# Side-chain preferences of a minibinder against a DUF1905 domain

A tryptophan sits beside a leucine in a loop of the target, a DUF1905 domain-containing protein from the Bacteroidota/Chlorobiota group. From there the site extends across strands to helices bearing arginines and tyrosines. All structures are computed, and each effect reflects a model's assessment of the interface rather than a measurement.

Target sequence: MKKEKAGNPSRRFVAPLERSDNKLWGSHVRVPPGIAKVFASGRSRRILCRLNDSDEFQCALLPFGTGQFVISVNKSLRSKLGLEPGDDVIVRVQKDESTYGLPVPEELGELFAQDKEGDRLFHALSRGKQRTLLYIIGSVKDPEKRIHRALAIVNHLKENLGTINYRRLSETLRDPRRLQLRRSR

Starting binder, 69 residues: DKELDRLINLIIFFGTMELTDEEFLEVAQIFKDAEKKGSSIKELIKALQDMFKKHGYDNPLEFALVFID

Co-folded model of the target and the binder:
């Protein structure tokens, strides 16, 4: 039996939580250069991370300066873990080997199981476009909104010969009721 | 503020998958400049769109508009 851990080595370090004046980095921990070199040497900066006793989550090594990288600890995570600037954080990192670098929404998987044409059109898109659409679906917490977005996206691909009209899709996603009136426009 | 957080998350996701490290630092400078000037979120989005177009990237920020307004 092969374990993913043996084929996906992890690293552990301790670093203080710091603040940045730049909101792009916000609250963050600095990654030791030796560890950053392991995970920032490829094309993707995506990692699997655990802070203290948190659940594992997908995130990224963010360039911070010449050759320096940080991991962002947003307000929600900071609050959940009870962290304040200056606190030491135990950080565990692994390479994110997932296809997209983010969780695939269950609602989309269920839709594709029932809609082979939708599945085909989605997977004919470039990987970057697939990632964008998955991000849009997964960025809302409400399952009903996720279902709406998944349906809107698949219908959009069907109506647009497997391509994305960004303006029209944005309009549809911004106004959920527009899906029902799309053909009458 | 929530819309800004959603923009940051989107930019970090695409930036860490698509941009070079130097281009990511260029994004950070755009955020810094926007803060210093008191730019609106629309002005920040425009600056980011211009940067992406300059470097020949697809314009994912048109998708992000669904999150801002």
């Amino acid at each position: 039996m092969k374990k993913e851990k043996a084929g996906n080595p992890s690293r552990r370090f301790v670093a203080p939580l710091e603040r940045s004046d730049n909101k792009l980095w916000g609250s963050h921990v600095r990654v030791p250069p030796g560890i950053a070199k392991v995970f920032a040497s490829g094309r993707s900066r995506r990692i699997l991370c655990r802070l203290n006793d948190s659940d594992e989550f997908q995130c990224a090594l963010l360039p911070f300066g010449t050759g320096q990288f940080v991991i962002s600890v947003n307000k929600s995570l900071r609050s959940k873990l009870g962290l304040e600037p200056g606190d030491d954080v135990i950080v565990r990192v692994q390479k994110d080997e997932s296809t997209y670098g983010l969780p695939v929404p269950e609602e989309l998987g269920e839709l594709f199981a029932q809609d082979k044409e939708g599945d085909r059109l989605f997977h004919a898109l470039s990987r970057g476009k697939q990632r964008t659409l998955l991000y849009i679906i997964g960025s809302v917490k409400d399952p009903e909104k996720r279902i709406h977005r998944a349906l809107a996206i698949v219908n959009h691909l069907k109506e647009n010969l497997g391509t994305i009209n960004y303006r029209r899709l944005s309009e549809t996603l911004r106004d959920p009721r527009r899906l029902q009136l799309r053909r009458s426009r | 503020d929530k819309e800004l957080d959603r923009l940051i998350n989107l930019i970090i996701f695409f930036g860490t998958m698509e941009l070079t490290d130097e281009e990511f630092l260029e994004v950070a400078q755009i955020f810094k400049d926007a803060e210093k000037k008191g730019s609106s979120i629309k002005e920040l989005i425009k600056a980011l769109q211009d940067m992406f177009k300059k470097h020949g990237y697809d314009n994912p920020l048109e998708f992000a508009l669904v999150f801002i307004d």

Each design mutates the template, the best binder so far, and is compared with it.

## Helices 1 and 2 and the binder's tail

The first design is Leu25Val+Asp69Glu. Binder Leu25, in helix 2, rests on target Trp25, Pro63, Phe64 and Gly65, while the terminal Asp69 grazes target Arg174. After these mutations, the binder shows a large predicted loss in affinity. No reliable pose emerges. Valine is shorter and less suited to a helix, which may matter, but this design cannot separate the two mutations.

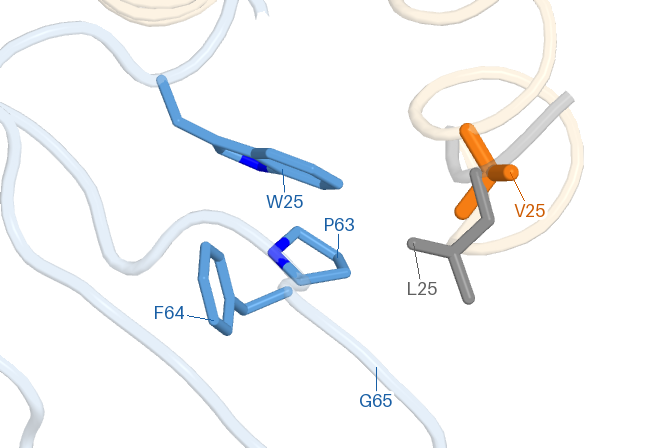
Leu25Val laid onto the template's pose near target Trp25, Pro63 and Phe64, with the old side chain gray, the new one orange and target residues blue. In every panel, a dashed line is a polar contact in that particular model; a bond that most other predictions lack is treated as absent in the text.

Phe13Pro replaces a helix 1 ring that lies against target Arg46, Leu102, Arg131 and Tyr135. Once it is introduced, the binder is predicted to bind far more loosely. Proline retains only Leu102, the pose shifts, and binder Ala28 loses its backbone hydrogen bond to target Asn22. Lacking an amide hydrogen, proline probably distorts the helix.

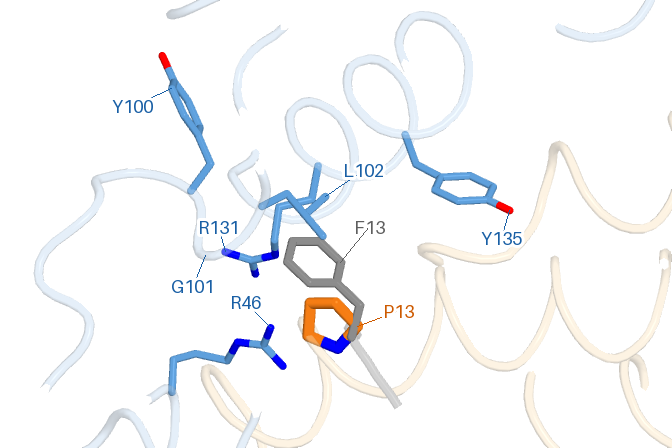
Phe13Pro with target Arg46, Leu102, Arg131 and Tyr135.

In Asn9Gln+Phe31Tyr, the original binder Asn9 brushes target Tyr135, and Phe31 packs against target Leu24. With both mutations in place, the modelled binder plausibly binds much worse. Its placement is uncertain, so no contacts explain the result. A hydroxyl may be unwelcome beside the leucine, though the longer glutamine could also be responsible.

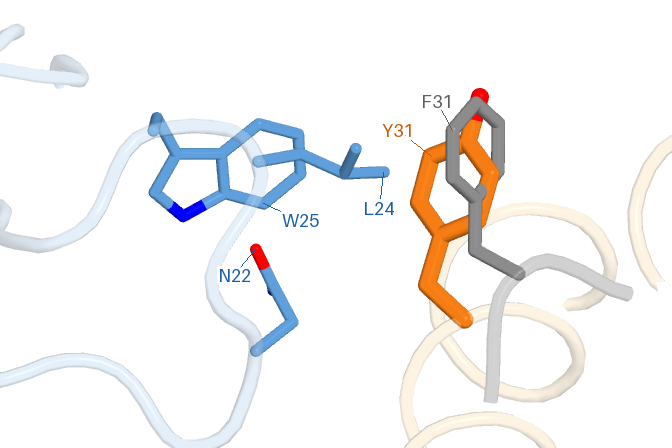
Phe31Tyr with target Asn22, Leu24 and Trp25.

Phe13Asn puts a small amide in place of the ring between target Arg46, Leu102, Arg131 and Tyr135. In this model, it appears to leave the binder better at binding. Asn13 keeps Leu102 and makes a backbone hydrogen bond with Arg131, while binder Asn9 settles against Tyr135 and binder Glu18 loses its salt bridge to Arg131. The smaller residue may let this template's helix seat differently. This design becomes the template.

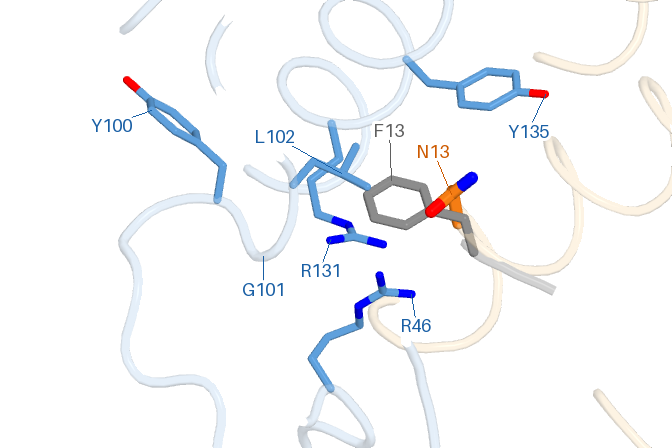
Phe13Asn with target Arg46, Leu102, Arg131 and Tyr135.

## The target's helices and tryptophan loop

Phe14Tyr+Glu62Met alters helices 1 and 4. Binder Phe14 skims target Gly128, Arg131 and Thr132, while Glu62 lies against target Tyr166 and forms a salt bridge with target Arg167. Carrying both mutations, the binder is expected to attach more firmly. Tyr14 packs on Gly128, Met62 keeps Tyr166 without the bridge, and binder Leu65 also reaches Tyr166. Nonpolar packing around that ring may help, although neither mutation can be credited alone. Both enter the template.

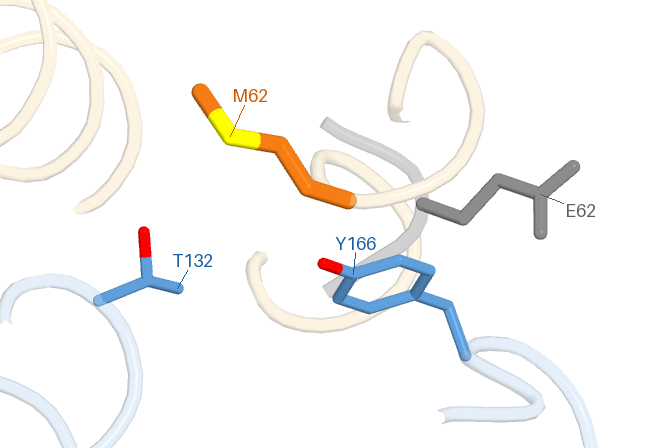
Glu62Met with target Thr132 and Tyr166, the old binder laid onto the new pose.

Asn9Arg+Asp21Phe changes binder Asn9, which rests on target Tyr135, and binder Asp21, which pairs with target Arg45 and contacts target Pro63 and Phe69. After these mutations, predicted affinity falls sharply. The model finds no dependable pose. Phenylalanine cannot make the salt bridge, and arginine adds positive charge near an already basic surface, so either could contribute.

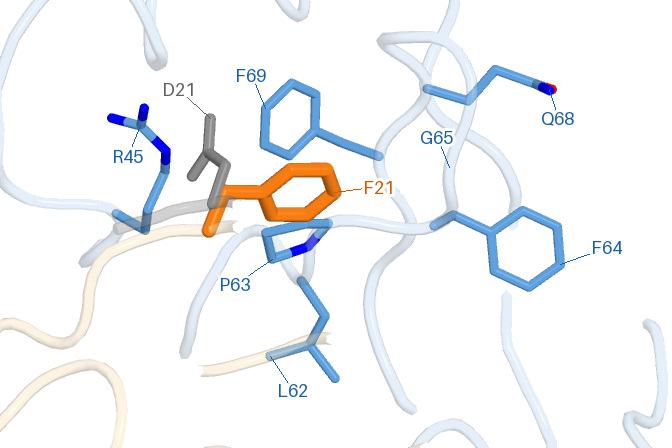
Asp21Phe laid onto the template's pose near target Arg45, Pro63 and Phe69.

Asn13Asp+Phe31Trp modifies the binder residue that makes a backbone hydrogen bond with target Arg131 and the ring that covers target Leu24. With this pair, the binder is predicted to bind more loosely. Asp13 gains a salt bridge to target Arg46 and Trp31 keeps Leu24, but the hydrogen bond disappears. Binder Asn9 and Leu10 also leave target Tyr135 and Ile136, respectively. The new bridge may not compensate for a less snug helix 1.

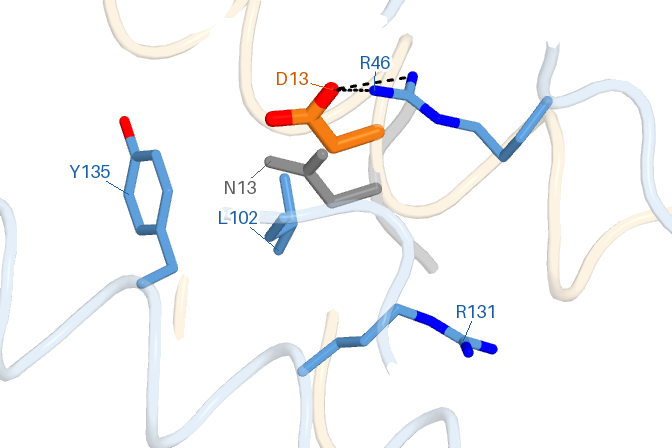
Asn13Asp with target Arg46, Leu102, Arg131 and Tyr135.

In Leu4Asn+Ala28Met, the original binder Leu4 contacts target Lys23, and Ala28 sits against target Trp25 with a backbone hydrogen bond to target Asn22. The modelled binder plausibly binds far worse. Asn4 meets target Leu24, and Met28 keeps Trp25 but loses the hydrogen bond. Binder Phe24 leaves target Leu24, and binder Thr16 loses its backbone bond to target Arg45. Methionine may crowd the loop, though its effect is not isolated.

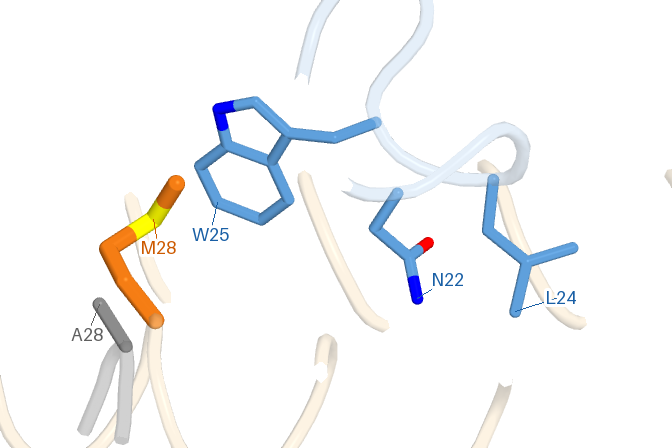
Ala28Met with target Asn22, Leu24 and Trp25.

Met17Asp+Leu61Gly replaces binder Met17, which lies against target Ser44, Arg46 and Arg131, and binder Leu61, which contacts target Tyr166. In this model, the pair appears to improve binding. Asp17 forms a salt bridge with Arg131, makes a backbone hydrogen bond with target Arg43 and packs against target Arg127. Gly61 hardly reaches Tyr166. An acid suits this cluster of arginines, but the glycine may share the credit. Both mutations are carried forward.

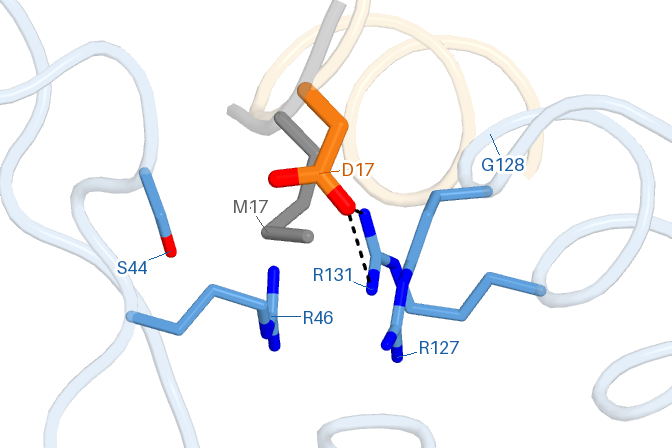
Met17Asp with target Ser44, Arg46, Arg127 and Arg131.

## Helix 2 and the connecting loops

Asp21Ser+Lys32Arg changes two salt-bridging residues: binder Asp21 pairs with target Arg45, and binder Lys32 with the target's own Asp21. Carrying these mutations, the binder is expected to attach less firmly. Ser21 retains only target Pro63, and Arg32 merely brushes target Asn22 and Trp25. Both bridges are gone, a likely reason for the decline, even though arginine preserves the positive charge.

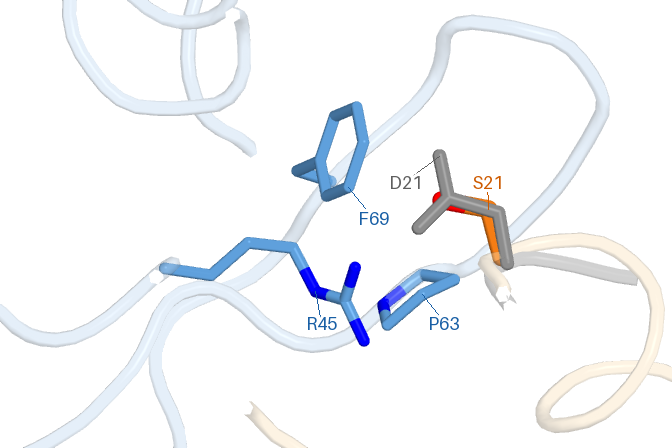
Asp21Ser with target Arg45, Pro63 and Phe69.

Leu19Lys+Asn59Phe alters two binder loops. Leu19 has no consistent target contact, whereas Asn59 lies against target Lys129 and Tyr166. After these mutations, the binder shows a large loss in computed affinity. Neither new residue holds a stable contact, and binder Tyr14 also leaves Lys129. The bulky ring may not fit where asparagine does, or lysine may disturb the binder's fold.

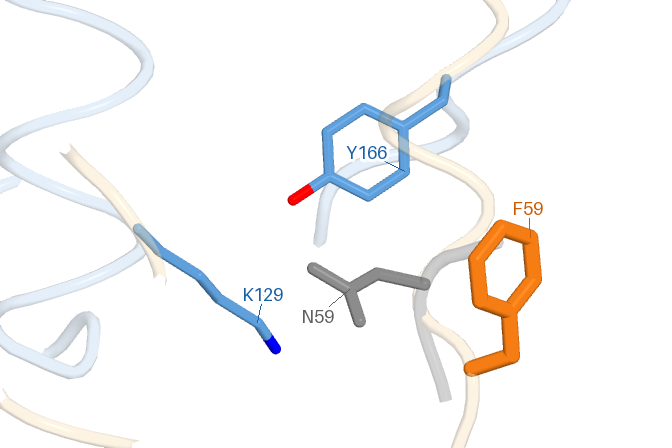
Asn59Phe with target Lys129 and Tyr166.

Leu19Arg+Lys32Leu again changes binder Leu19, which lacks a steady target partner, along with the lysine paired with target Asp21. Once both are introduced, the binder is predicted to bind more loosely. Arg19 finds no lasting partner, and Leu32 only grazes target Asn22. Loss of the salt bridge is a reasonable explanation, although a positive charge at binder position 19 may also be unfavorable.

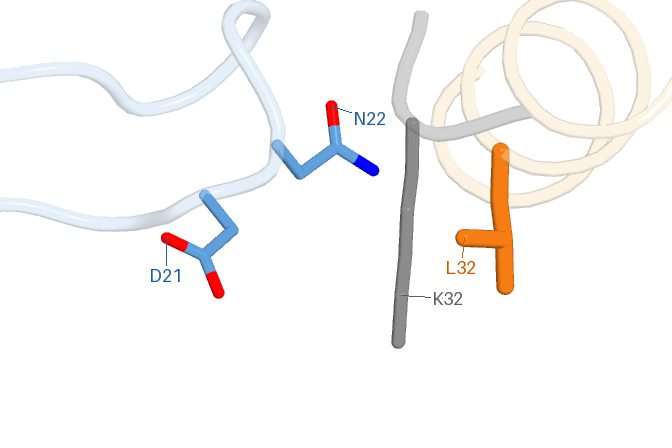
Lys32Leu with target Asp21 and Asn22.

## Helix 4 and the edges of the interface

Asp69Glu lengthens the binder's terminal residue, which in this template forms a salt bridge with target Arg149. With it in place, the modelled binder plausibly binds about the same. Glu69 preserves the bridge, so either acid seems adequate. This points toward Leu25Val as the cause of the first design's loss, though the template has since changed. Aspartate stays.

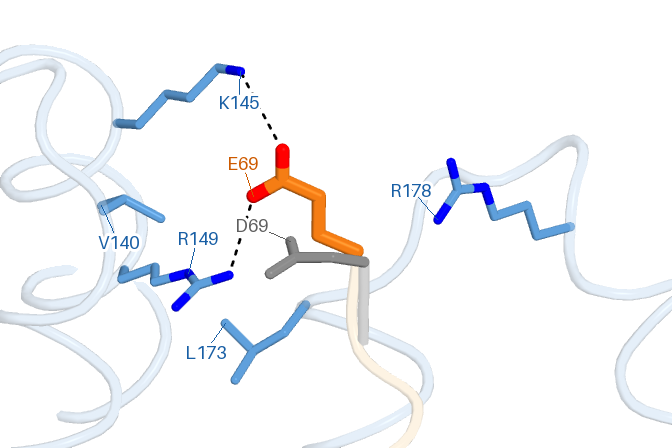
Asp69Glu with target Lys145, Arg149, Leu173 and Arg178.

Leu65Val+Phe67Trp modifies helix 4. Binder Leu65 nestles among target Ile136, Tyr166, Leu169 and Ser170, and Phe67 makes a backbone hydrogen bond with target Arg174. In this model, the pair appears to weaken binding. Val65 reaches only Ile136 and Ser170, while Trp67 loses the hydrogen bond. Valine probably underfills the hydrophobic patch, and the larger ring may displace the backbone.

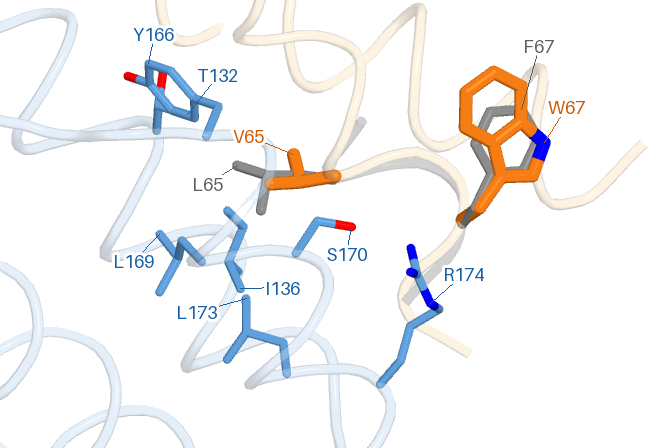
Leu65Val+Phe67Trp with target Ile136, Tyr166, Leu169, Ser170 and Arg174.

Leu25Phe+Phe31Val changes binder Leu25, resting on target Pro63, Phe64 and Gly65, and binder Phe31, resting on target Leu24. Carrying this pair, the binder is expected to attach less firmly. Phe25 trades Pro63 for target Trp25, and Val31 loses Leu24, only skimming target Asn22 and Lys23. Both positions may need a particular shape as well as nonpolar character, but their effects are not separated.

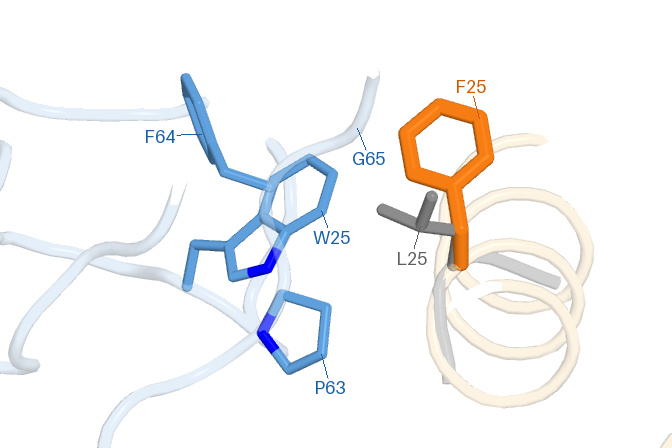
Leu25Phe with target Trp25, Pro63, Phe64 and Gly65.

Gly61Asn adds a side chain where the binder makes only glancing contact with target Tyr166. After this mutation, predicted affinity is on a par with the template's. Asn61 just brushes Tyr166 and target Arg167, which suggests a peripheral position. Binder Lys32 loses its packing against target Asp21 without evident cost. Glycine stays.

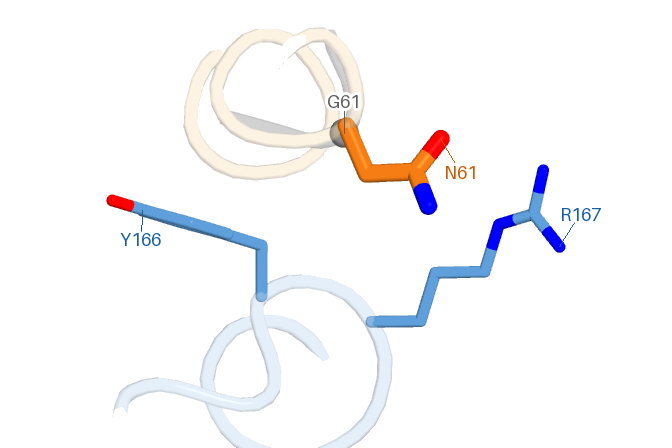
Gly61Asn with target Tyr166 and Arg167.

Leu4Tyr replaces a residue near the binder's N-terminus that now scarcely reaches target Lys23. Once it is introduced, the binder is predicted to bind much as before. Tyr4 packs against the lysine, but contact with a flexible side chain at the rim probably adds little. The template keeps leucine.

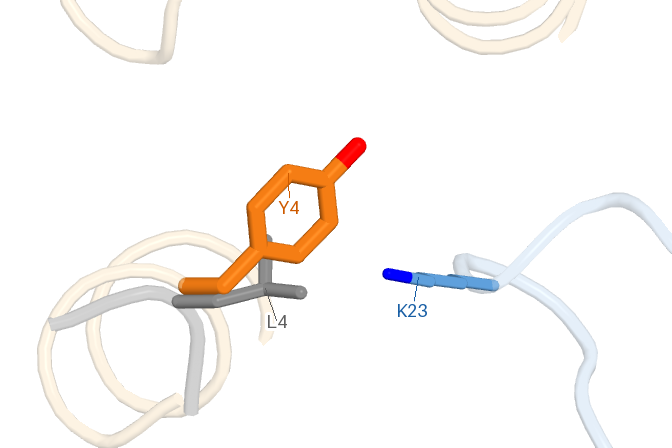
Leu4Tyr with target Lys23.

Asn13Phe+Leu19Met restores the original ring in place of binder Asn13, which packs against target Arg131 and makes a backbone hydrogen bond with it. It also changes Leu19, which has no stable target contact. The modelled binder plausibly binds about equally well. Phe13 keeps both Arg131 interactions and adds target Leu102 and Tyr135, while Met19 finds no steady partner. Asparagine's earlier advantage may therefore depend on its surroundings. The template is retained.

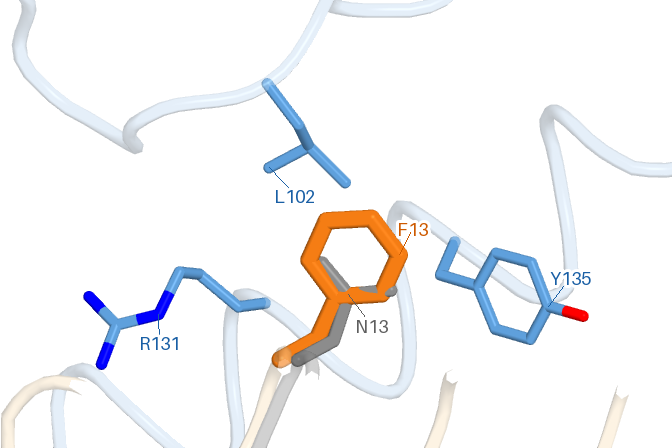
Asn13Phe with target Leu102, Arg131 and Tyr135.

## The whole interface

The best design carries Phe13Asn+Phe14Tyr+Met17Asp+Leu61Gly+Glu62Met. It is predicted to bind far better than the starting binder, and its interface is modelled with confidence.

Final sequence: DKELDRLINLIINYGTDELTDEEFLEVAQIFKDAEKKGSSIKELIKALQDMFKKHGYDNPGMFALVFID

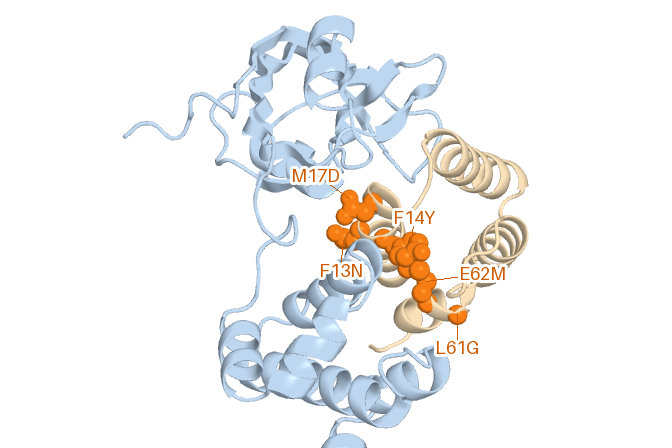
The final complex, with the target pale blue, the binder pale orange and side chains that differ from the start as orange spheres.

The predictions favor nonpolar packing on both sides of a charged center, although most positional evidence comes from paired mutations. On one side, binder Phe24 and Phe31 cover target Leu24, binder Leu25 rests on target Pro63 and Phe64, and the small binder Ala28 fits against target Trp25. On the other, binder Met62 meets target Tyr166, while binder Leu10, Leu65 and Ile68 gather around target Ile136.

In the center, the predictions favor acids at binder positions 17 and 21, facing target Arg131 and Arg45, with binder Tyr14 against target Gly128 and Lys129. Binder position 13 accepts asparagine or, in the later template, phenylalanine, and both make a backbone hydrogen bond with Arg131 there. Toward the edges, they favor keeping binder Lys32 opposite target Asp21, binder Asn59 beside target Lys129, and either acid at position 69 for target Arg149. Binder positions 4 and 61 tolerate some variation.

The clearest thing to avoid is proline at binder position 13. Predicted binding also suffers in designs that shorten Leu25 or Leu65, replace Phe31, enlarge Asn9, Ala28 or Asn59, put a positive charge at position 19, or replace the binder's salt-bridging Asp21 or Lys32.